User: The target is a bacterial HEPN domain-containing protein.

Target sequence: MAREFDFSLLKKQTVNYQQIEVTIHKAYKSVEASRKVLGTDTDSSFILAYEAMLKATLALMLSRGYRPRTALGHHKTLVDFSSFVLGEKFEGITAAYDSMRAKRNKVVYDIALVSEDEASQATILAGQYVDIIKNKIEEDNPQPRLL

Starting minibinder: GLSEEDKKKMKKAIKNLLEFADKNEDLLKELGLDKDKFKKALEEVEKRIPDLKDPEEFFEEMLKFMEEAFKDDEVDLNEDLIYDLALKARKQAQ

The predicted pose of the binder on its target:
Amino acid sequence: MAREFDFSLLKKQTVNYQQIEVTIHKAYKSVEASRKVLGTDTDSSFILAYEAMLKATLALMLSRGYRPRTALGHHKTLVDFSSFVLGEKFEGITAAYDSMRAKRNKVVYDIALVSEDEASQATILAGQYVDIIKNKIEEDNPQPRLL
Amino acid sequence: GLSEEDKKKMKKAIKNLLEFADKNEDLLKELGLDKDKFKKALEEVEKRIPDLKDPEEFFEEMLKFMEEAFKDDEVDLNEDLIYDLALKARKQAQ
Repeated sequence: MAREFDFSLLKKQTVNYQQIEVTIHKAYKSVEASRKVLGTDTDSSFILAYEAMLKATLALMLSRGYRPRTALGHHKTLVDFSSFVLGEKFEGITAAYDSMRAKRNKVVYDIALVSEDEASQATILAGQYVDIIKNKIEEDNPQPRLL
Repeated sequence: GLSEEDKKKMKKAIKNLLEFADKNEDLLKELGLDKDKFKKALEEVEKRIPDLKDPEEFFEEMLKFMEEAFKDDEVDLNEDLIYDLALKARKQAQ
């Protein structure tokens, strides 16, 4: 089936590789922070893992010359963009990303709890996801390397 | 659909935010958010809870009513600001 994305949800922006590098770096820092608090604050660990995935996806979108419109539902827009760009090969991890977005919403409003096992799995998934996004950006923009 | 337990948790989340607003008016002012408009938006979301079909609609109603409450103000509301305030309200309620 063809994958579709509604680009009217985005604004065009000149690609800035320094901004992309900083954003990816912040995504890795968020994974690191998630790991560090895992044993002491499972909710924060999960939220930090999710934020890492969000930041990585923002970097991917920036690398394509876009940014999200500041409006309702931009977290879902980023998930949908990730699914569109990464395609069927990465369907499992982008579905997991969307599940984490939905869970994060419930956690933020104290509607759901996060077990230590859930936070641990989220941290692992976030690290894998950030690596996939970094590699995708490098493949699509064959530079010597991102700093 | 939503369970009655889910709806109870949503009402508690709204209560936490209402109490946060009362205790943190200075923070809201720094963000450009009038306390009474903020609280009115939360009360409108609370009225919608009985009719919600899934948790995603709750989050959509939160963003919708916040945008409506501040449409004439010089505030650039976005999803992240609302989430940050919700996290602060949850932490305060602990």

Expert: Every structure and effect on binding described here is computed, not measured.

User: What happens with E56P and L63I in the binder's fourth helix? E56 forms a salt bridge with target R101, and L63 rests against target L72.

Expert: The pair is predicted to be harmful, and the mutant has no reliable placement on the target. Proline removes the charge and may disturb the helix, but its effect cannot be separated from that of L63I. The starting design remains the reference.

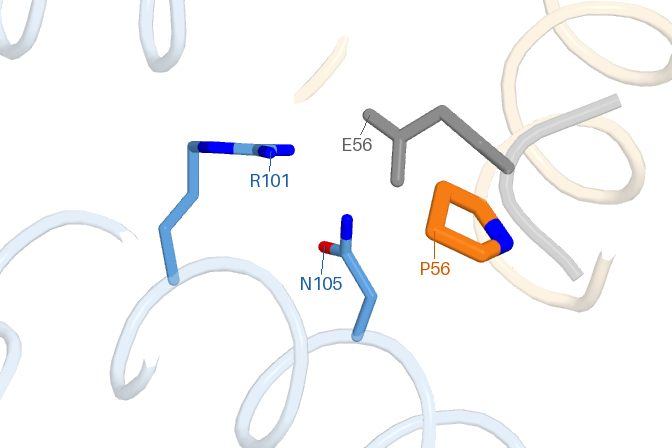
E56P overlaid on the earlier pose near target R101 and N105, with the old side chain gray, the new one orange and target residues blue. These views use one predicted model apiece and draw its polar contacts as dashes; the text goes by what most predictions agree on, which may be fewer bonds.

User: And Y83T, in the fifth helix? The tyrosine lies against target H75, R104, N105, V108 and Y109, and hydrogen-bonds to N105.

Expert: Predicted affinity rises sharply, making this mutant the reference. T83 hydrogen-bonds to R104 and contacts R104 and V108. Although it touches less of the target, its small side chain probably lets the helix sit more comfortably.

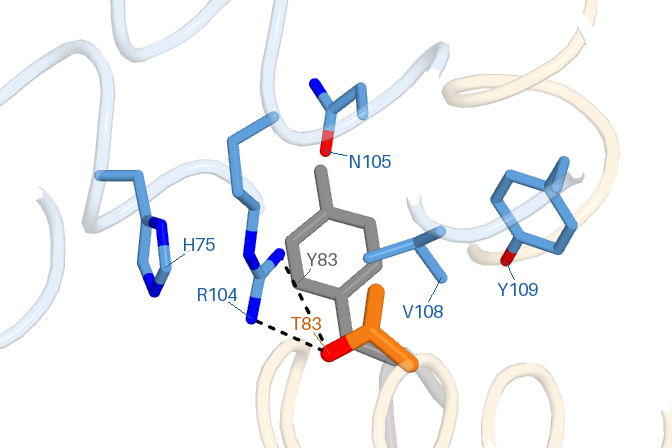
Y83T with target H75, R104, N105, V108 and Y109.

User: What about K9L with E79L? Binder K9, in the first helix, touches target I111 and hydrogen-bonds to its backbone. Binder E79, in the fifth, contacts target H75.

Expert: The modelled interface deteriorates badly, so neither is kept. The pose shifts, with L79 reaching target L54 and L78 while L9 only grazes target residues 109–111. Leucine cannot supply lysine's side-chain hydrogen bond, though either substitution could be responsible.

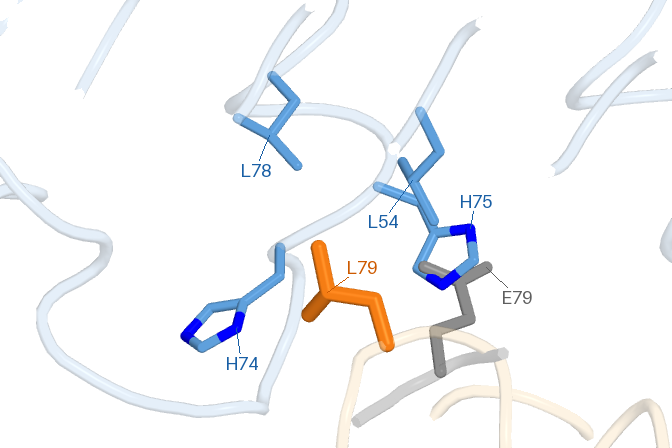
E79L with target L54, H74, H75 and L78.

User: Binder M62, in the fourth helix, leans on target Y109. How does M62Y fare?

Expert: It is expected to hurt considerably and is dropped. Y62 makes no lasting target contact, and binder F59 loses target K106 and I111. The rigid ring may not fit where flexible methionine does.

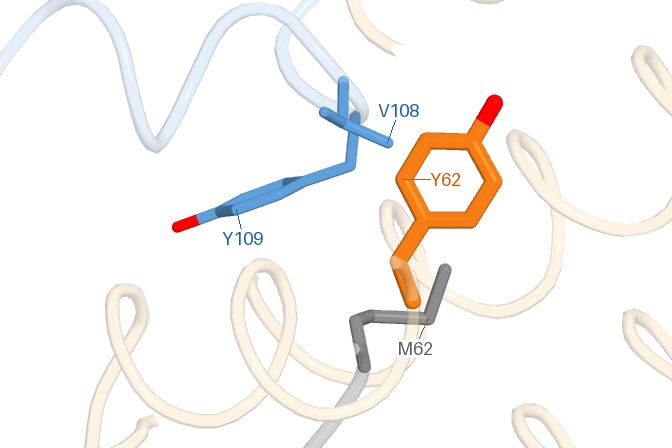
M62Y with target V108 and Y109.

User: What do F58Y and L87Y do? Binder F58, in the fourth helix, contacts target Y109 and I111; L87, in the fifth, contacts target I47 and V108.

Expert: Predicted affinity falls, and the reference stands. In a shifted pose, Y87 keeps the same partners, but Y58 loses I111 and the E56 salt bridge to target R101 breaks. Larger, more polar side chains may fit these hydrophobic patches less well.

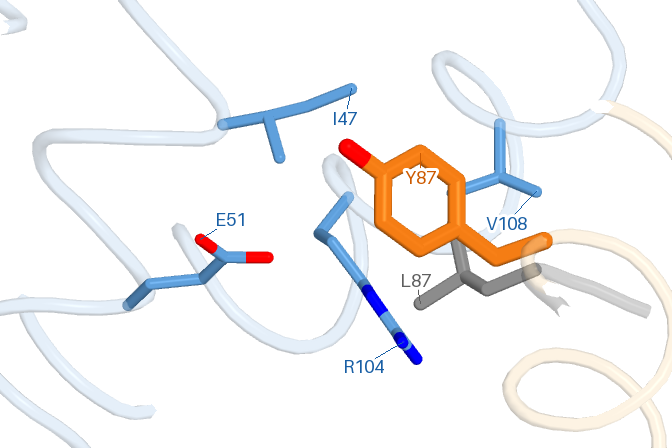
L87Y with target I47, E51, R104 and V108.

User: How about P55M with R90K? Binder P55, in the fourth helix, touches target K106. Binder R90, in the fifth, forms salt bridges with target D43 and D110 and hydrogen-bonds to the V107 backbone.

Expert: The modelled interface improves, and both enter the reference. The pose adjusts, with M55 spanning target K106, Y109 and I111. K90 retains the D110 salt bridge, loses D43 and moves its hydrogen bond to the V108 backbone. Methionine's hydrophobic reach or lysine's new fit could explain the gain.

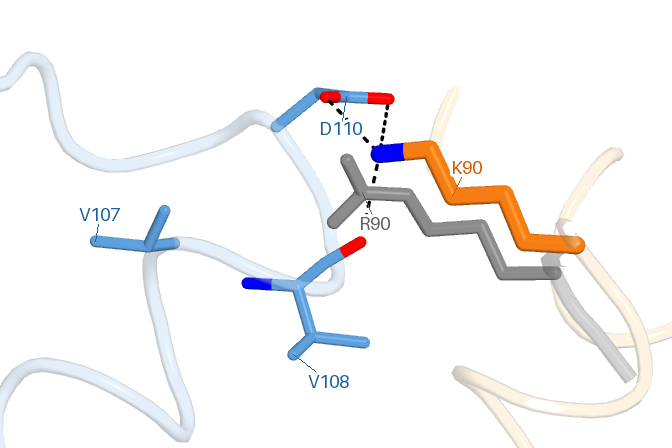
R90K with target V107, V108 and D110.

User: Binder A86, in the fifth helix, sits against target Y109. What does A86K do?

Expert: It is predicted to be strongly deleterious and is not retained. K86 gains a salt bridge with target D110 and a hydrogen bond to the V108 backbone, but the pose shifts and binder K9 loses D110. These are also the partners of binder K90, so another long, positive side chain may crowd the site.

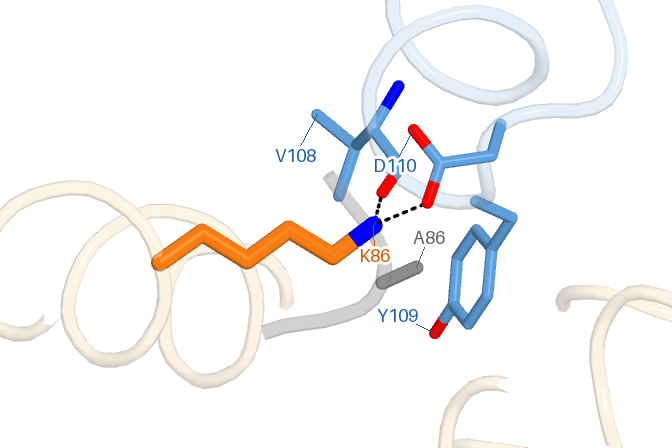
A86K with target V108, Y109 and D110.

User: And T83M? In the reference, the threonine nestles among target R104, N105, V108 and Y109.

Expert: This is expected to hurt, so threonine stays. The binder shifts, and M83 contacts only R104 and Y109. Since tyrosine also does worse than threonine, this spot seems to prefer a compact side chain.

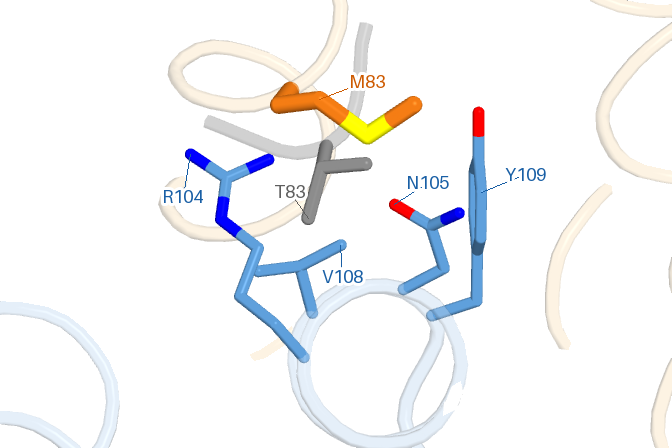
T83M with target R104, N105, V108 and Y109.

User: What about L63D with A86V? Binder L63 now has no persistent target contact, and A86 touches target Y109.

Expert: Predicted affinity drops steeply, leaving the reference unchanged. In a shifted pose, D63 meets target G73 and V86 contacts V108 and Y109, while binder L31 loses target L72. Aspartate favors helices poorly and may unsettle the binder's own packing, but the pair does not isolate it.

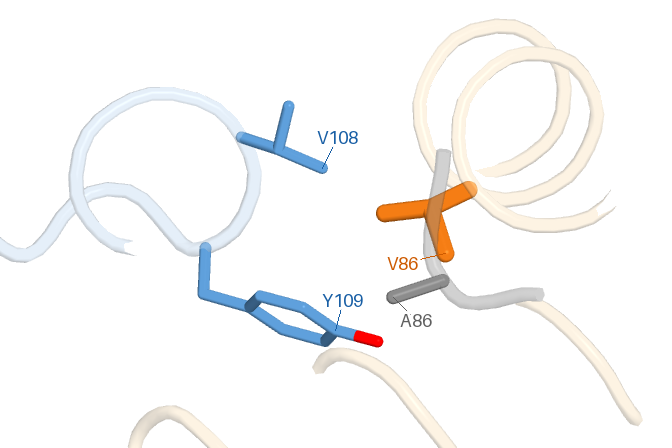
A86V with target V108 and Y109.

User: Suppose A86V comes with E57D instead? Binder E57, in the fourth helix, has no regular partner on the target.

Expert: The combination is predicted to be very harmful and is discarded. V86 again contacts V108 and Y109, and D57 stays clear of the target. Binder E56 loses its salt bridge to target K106, and E79 its hydrogen bond to target N105. Those losses may matter, but their cause is unclear.

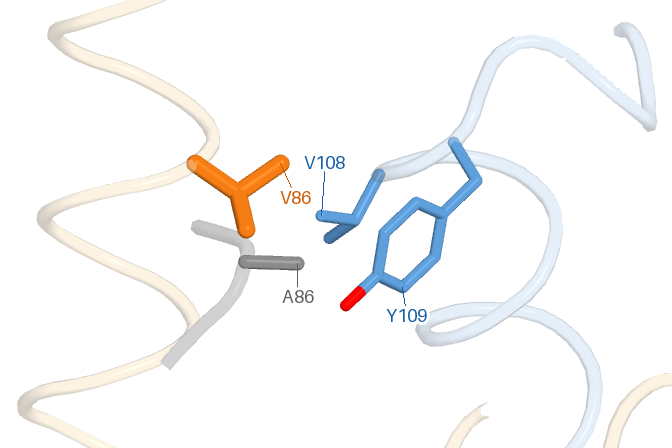
A86V beside target V108 and Y109.

User: What happens with D80Q and D84W in the fifth helix? D80 forms a salt bridge with target R101 and hydrogen-bonds to N105. D84 pairs with target R104 and hydrogen-bonds to H75 and the G73 backbone.

Expert: The modelled interface deteriorates severely, with no dependable pose, so both aspartates stay. The mutant removes the negative charges facing these arginines and puts a bulky ring into a polar network, and either change could be costly.

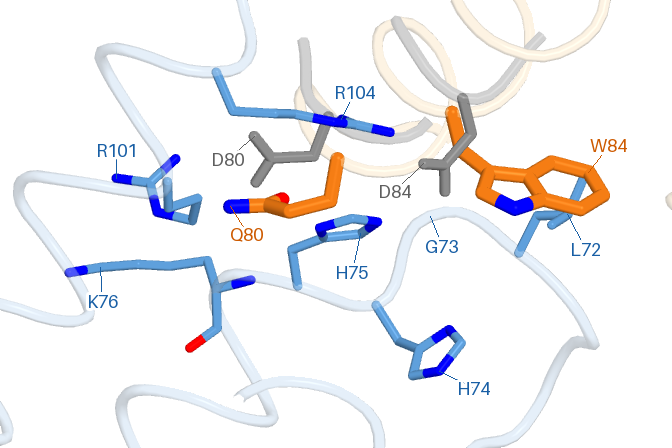
D80Q and D84W overlaid on the earlier pose, with target L72, G73, H74, H75, K76, R101 and R104.

User: And L31I with L63D? Binder L31, in the second helix, contacts target L72, while L63 has no steady contact there.

Expert: They are expected to hurt greatly, and the reference holds. I31 still touches L72 and D63 has no lasting partner, so the contacts do not explain the result. L63D also appears in an earlier unfavorable pair, which suggests, without proving, a structural role for the leucine.

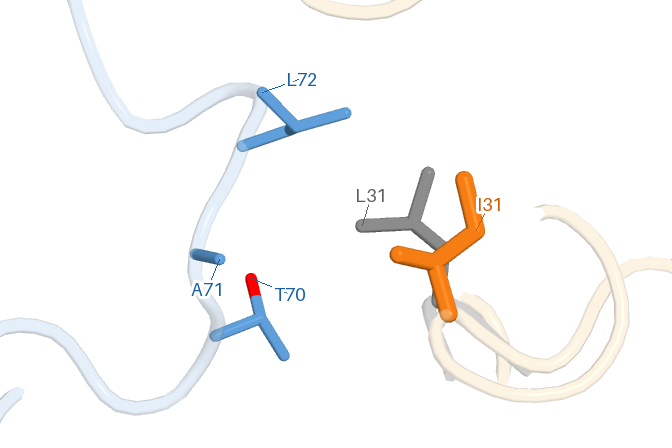
L31I with target T70, A71 and L72.

User: How does A86V fare with K88G? Both positions are in the fifth helix, where A86 touches target Y109 and K88 touches target L72.

Expert: This pair is predicted to be beneficial and joins the reference. V86 contacts target V108, and G88 makes no steady contact. Binder E30 gains a hydrogen bond to the target's A71 backbone, and E79 now engages Y109, while D6 and K9 let go of I111. Removing the lysine may make room near L72. Valine's value evidently depends on its company, and neither substitution can take sole credit.

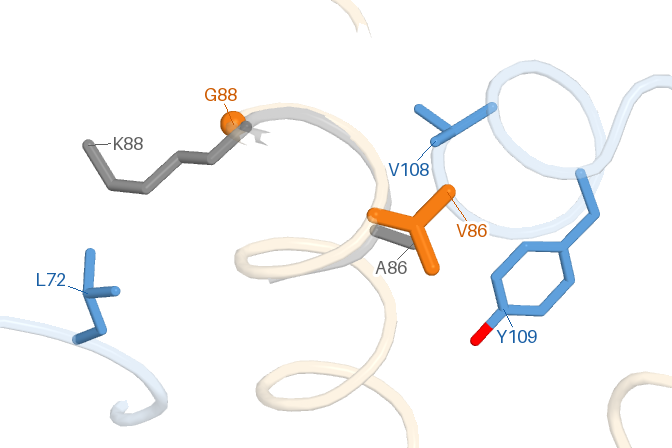
A86V and K88G with target L72, V108 and Y109.

User: What about E79I with L85V, in the same helix? E79 contacts target N105 and Y109, with a backbone hydrogen bond to Y109. L85 only brushes target L72.

Expert: Predicted affinity falls heavily, and neither is adopted. The mutant finds no convincing pose. Both new residues branch close to the backbone, which may strain the helix. Alongside the E79L mutant, this hints that position 79 prefers a polar residue, though neither substitution is tested alone.

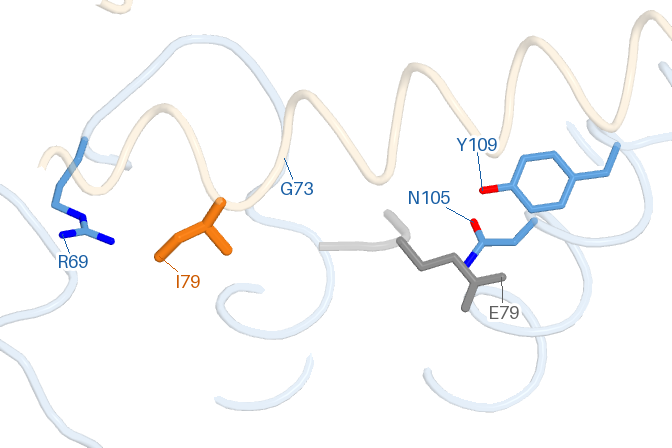
E79I overlaid on the earlier pose, with target R69, G73, N105 and Y109.

User: And L31I with I82V? Binder L31 rests on target L72, and I82, in the fifth helix, only skims target Y109.

Expert: The pair is predicted to be highly deleterious and is set aside. The binder takes a different pose, in which I31 loses L72 and V82 still hardly meets Y109. Altered packing within the binder is a plausible cause.

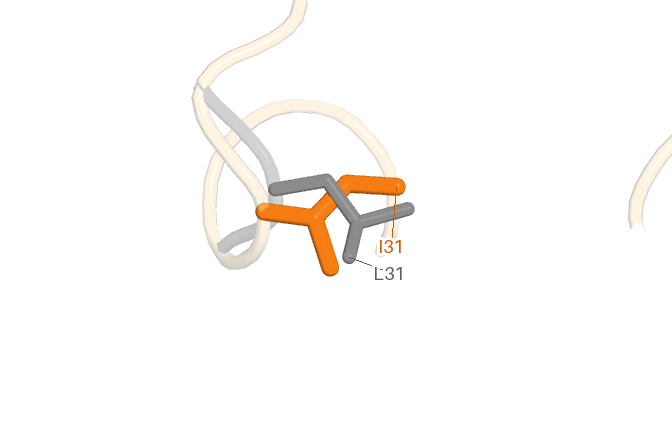
L31I, with no target residue close enough to be drawn.

User: Which design is best overall?

Expert: The best carries P55M, Y83T, A86V, K88G and R90K. Its modelled interface is confident and greatly improved over the start.

Its sequence is: GLSEEDKKKMKKAIKNLLEFADKNEDLLKELGLDKDKFKKALEEVEKRIPDLKDMEEFFEEMLKFMEEAFKDDEVDLNEDLITDLVLGAKKQAQ

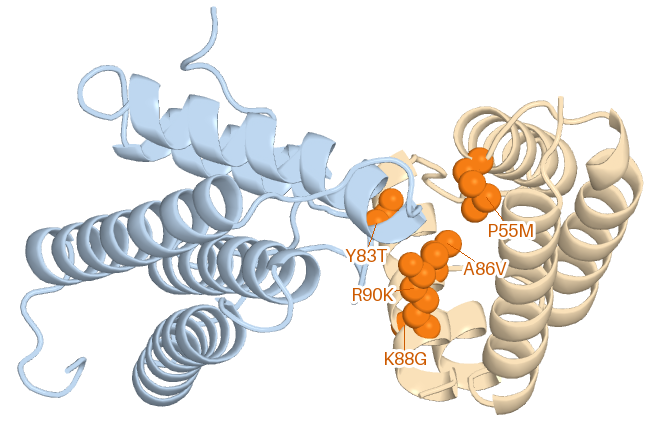
The final complex, with the target pale blue, the binder pale orange and side chains that differ from the start as orange spheres.

User: What does this target want from a binder?

Expert: The predictions favor an interface carried by the binder's fifth helix. Position 83 does best with compact, polar threonine among target R104, N105, V108 and Y109, the clearest gain from a single substitution. Beside it, acidic D80 and D84 pair with target R101 and R104, and E79 meets N105 and Y109. Further along, K90 and K91 complement target D110 and E51.

Hydrophobic residues complete the modelled fit: binder V86 and L87 on target V108, F59 on Y109, and L27, L31 and L81 on L72.

The predictions disfavor bulk at binder position 83, tyrosine at 62 and lysine at 86. On the weaker evidence of paired substitutions, they also argue against losing the acidic residues at 79, 80 and 84, replacing the leucines at 31 and 63, and placing tyrosines at 58 and 87.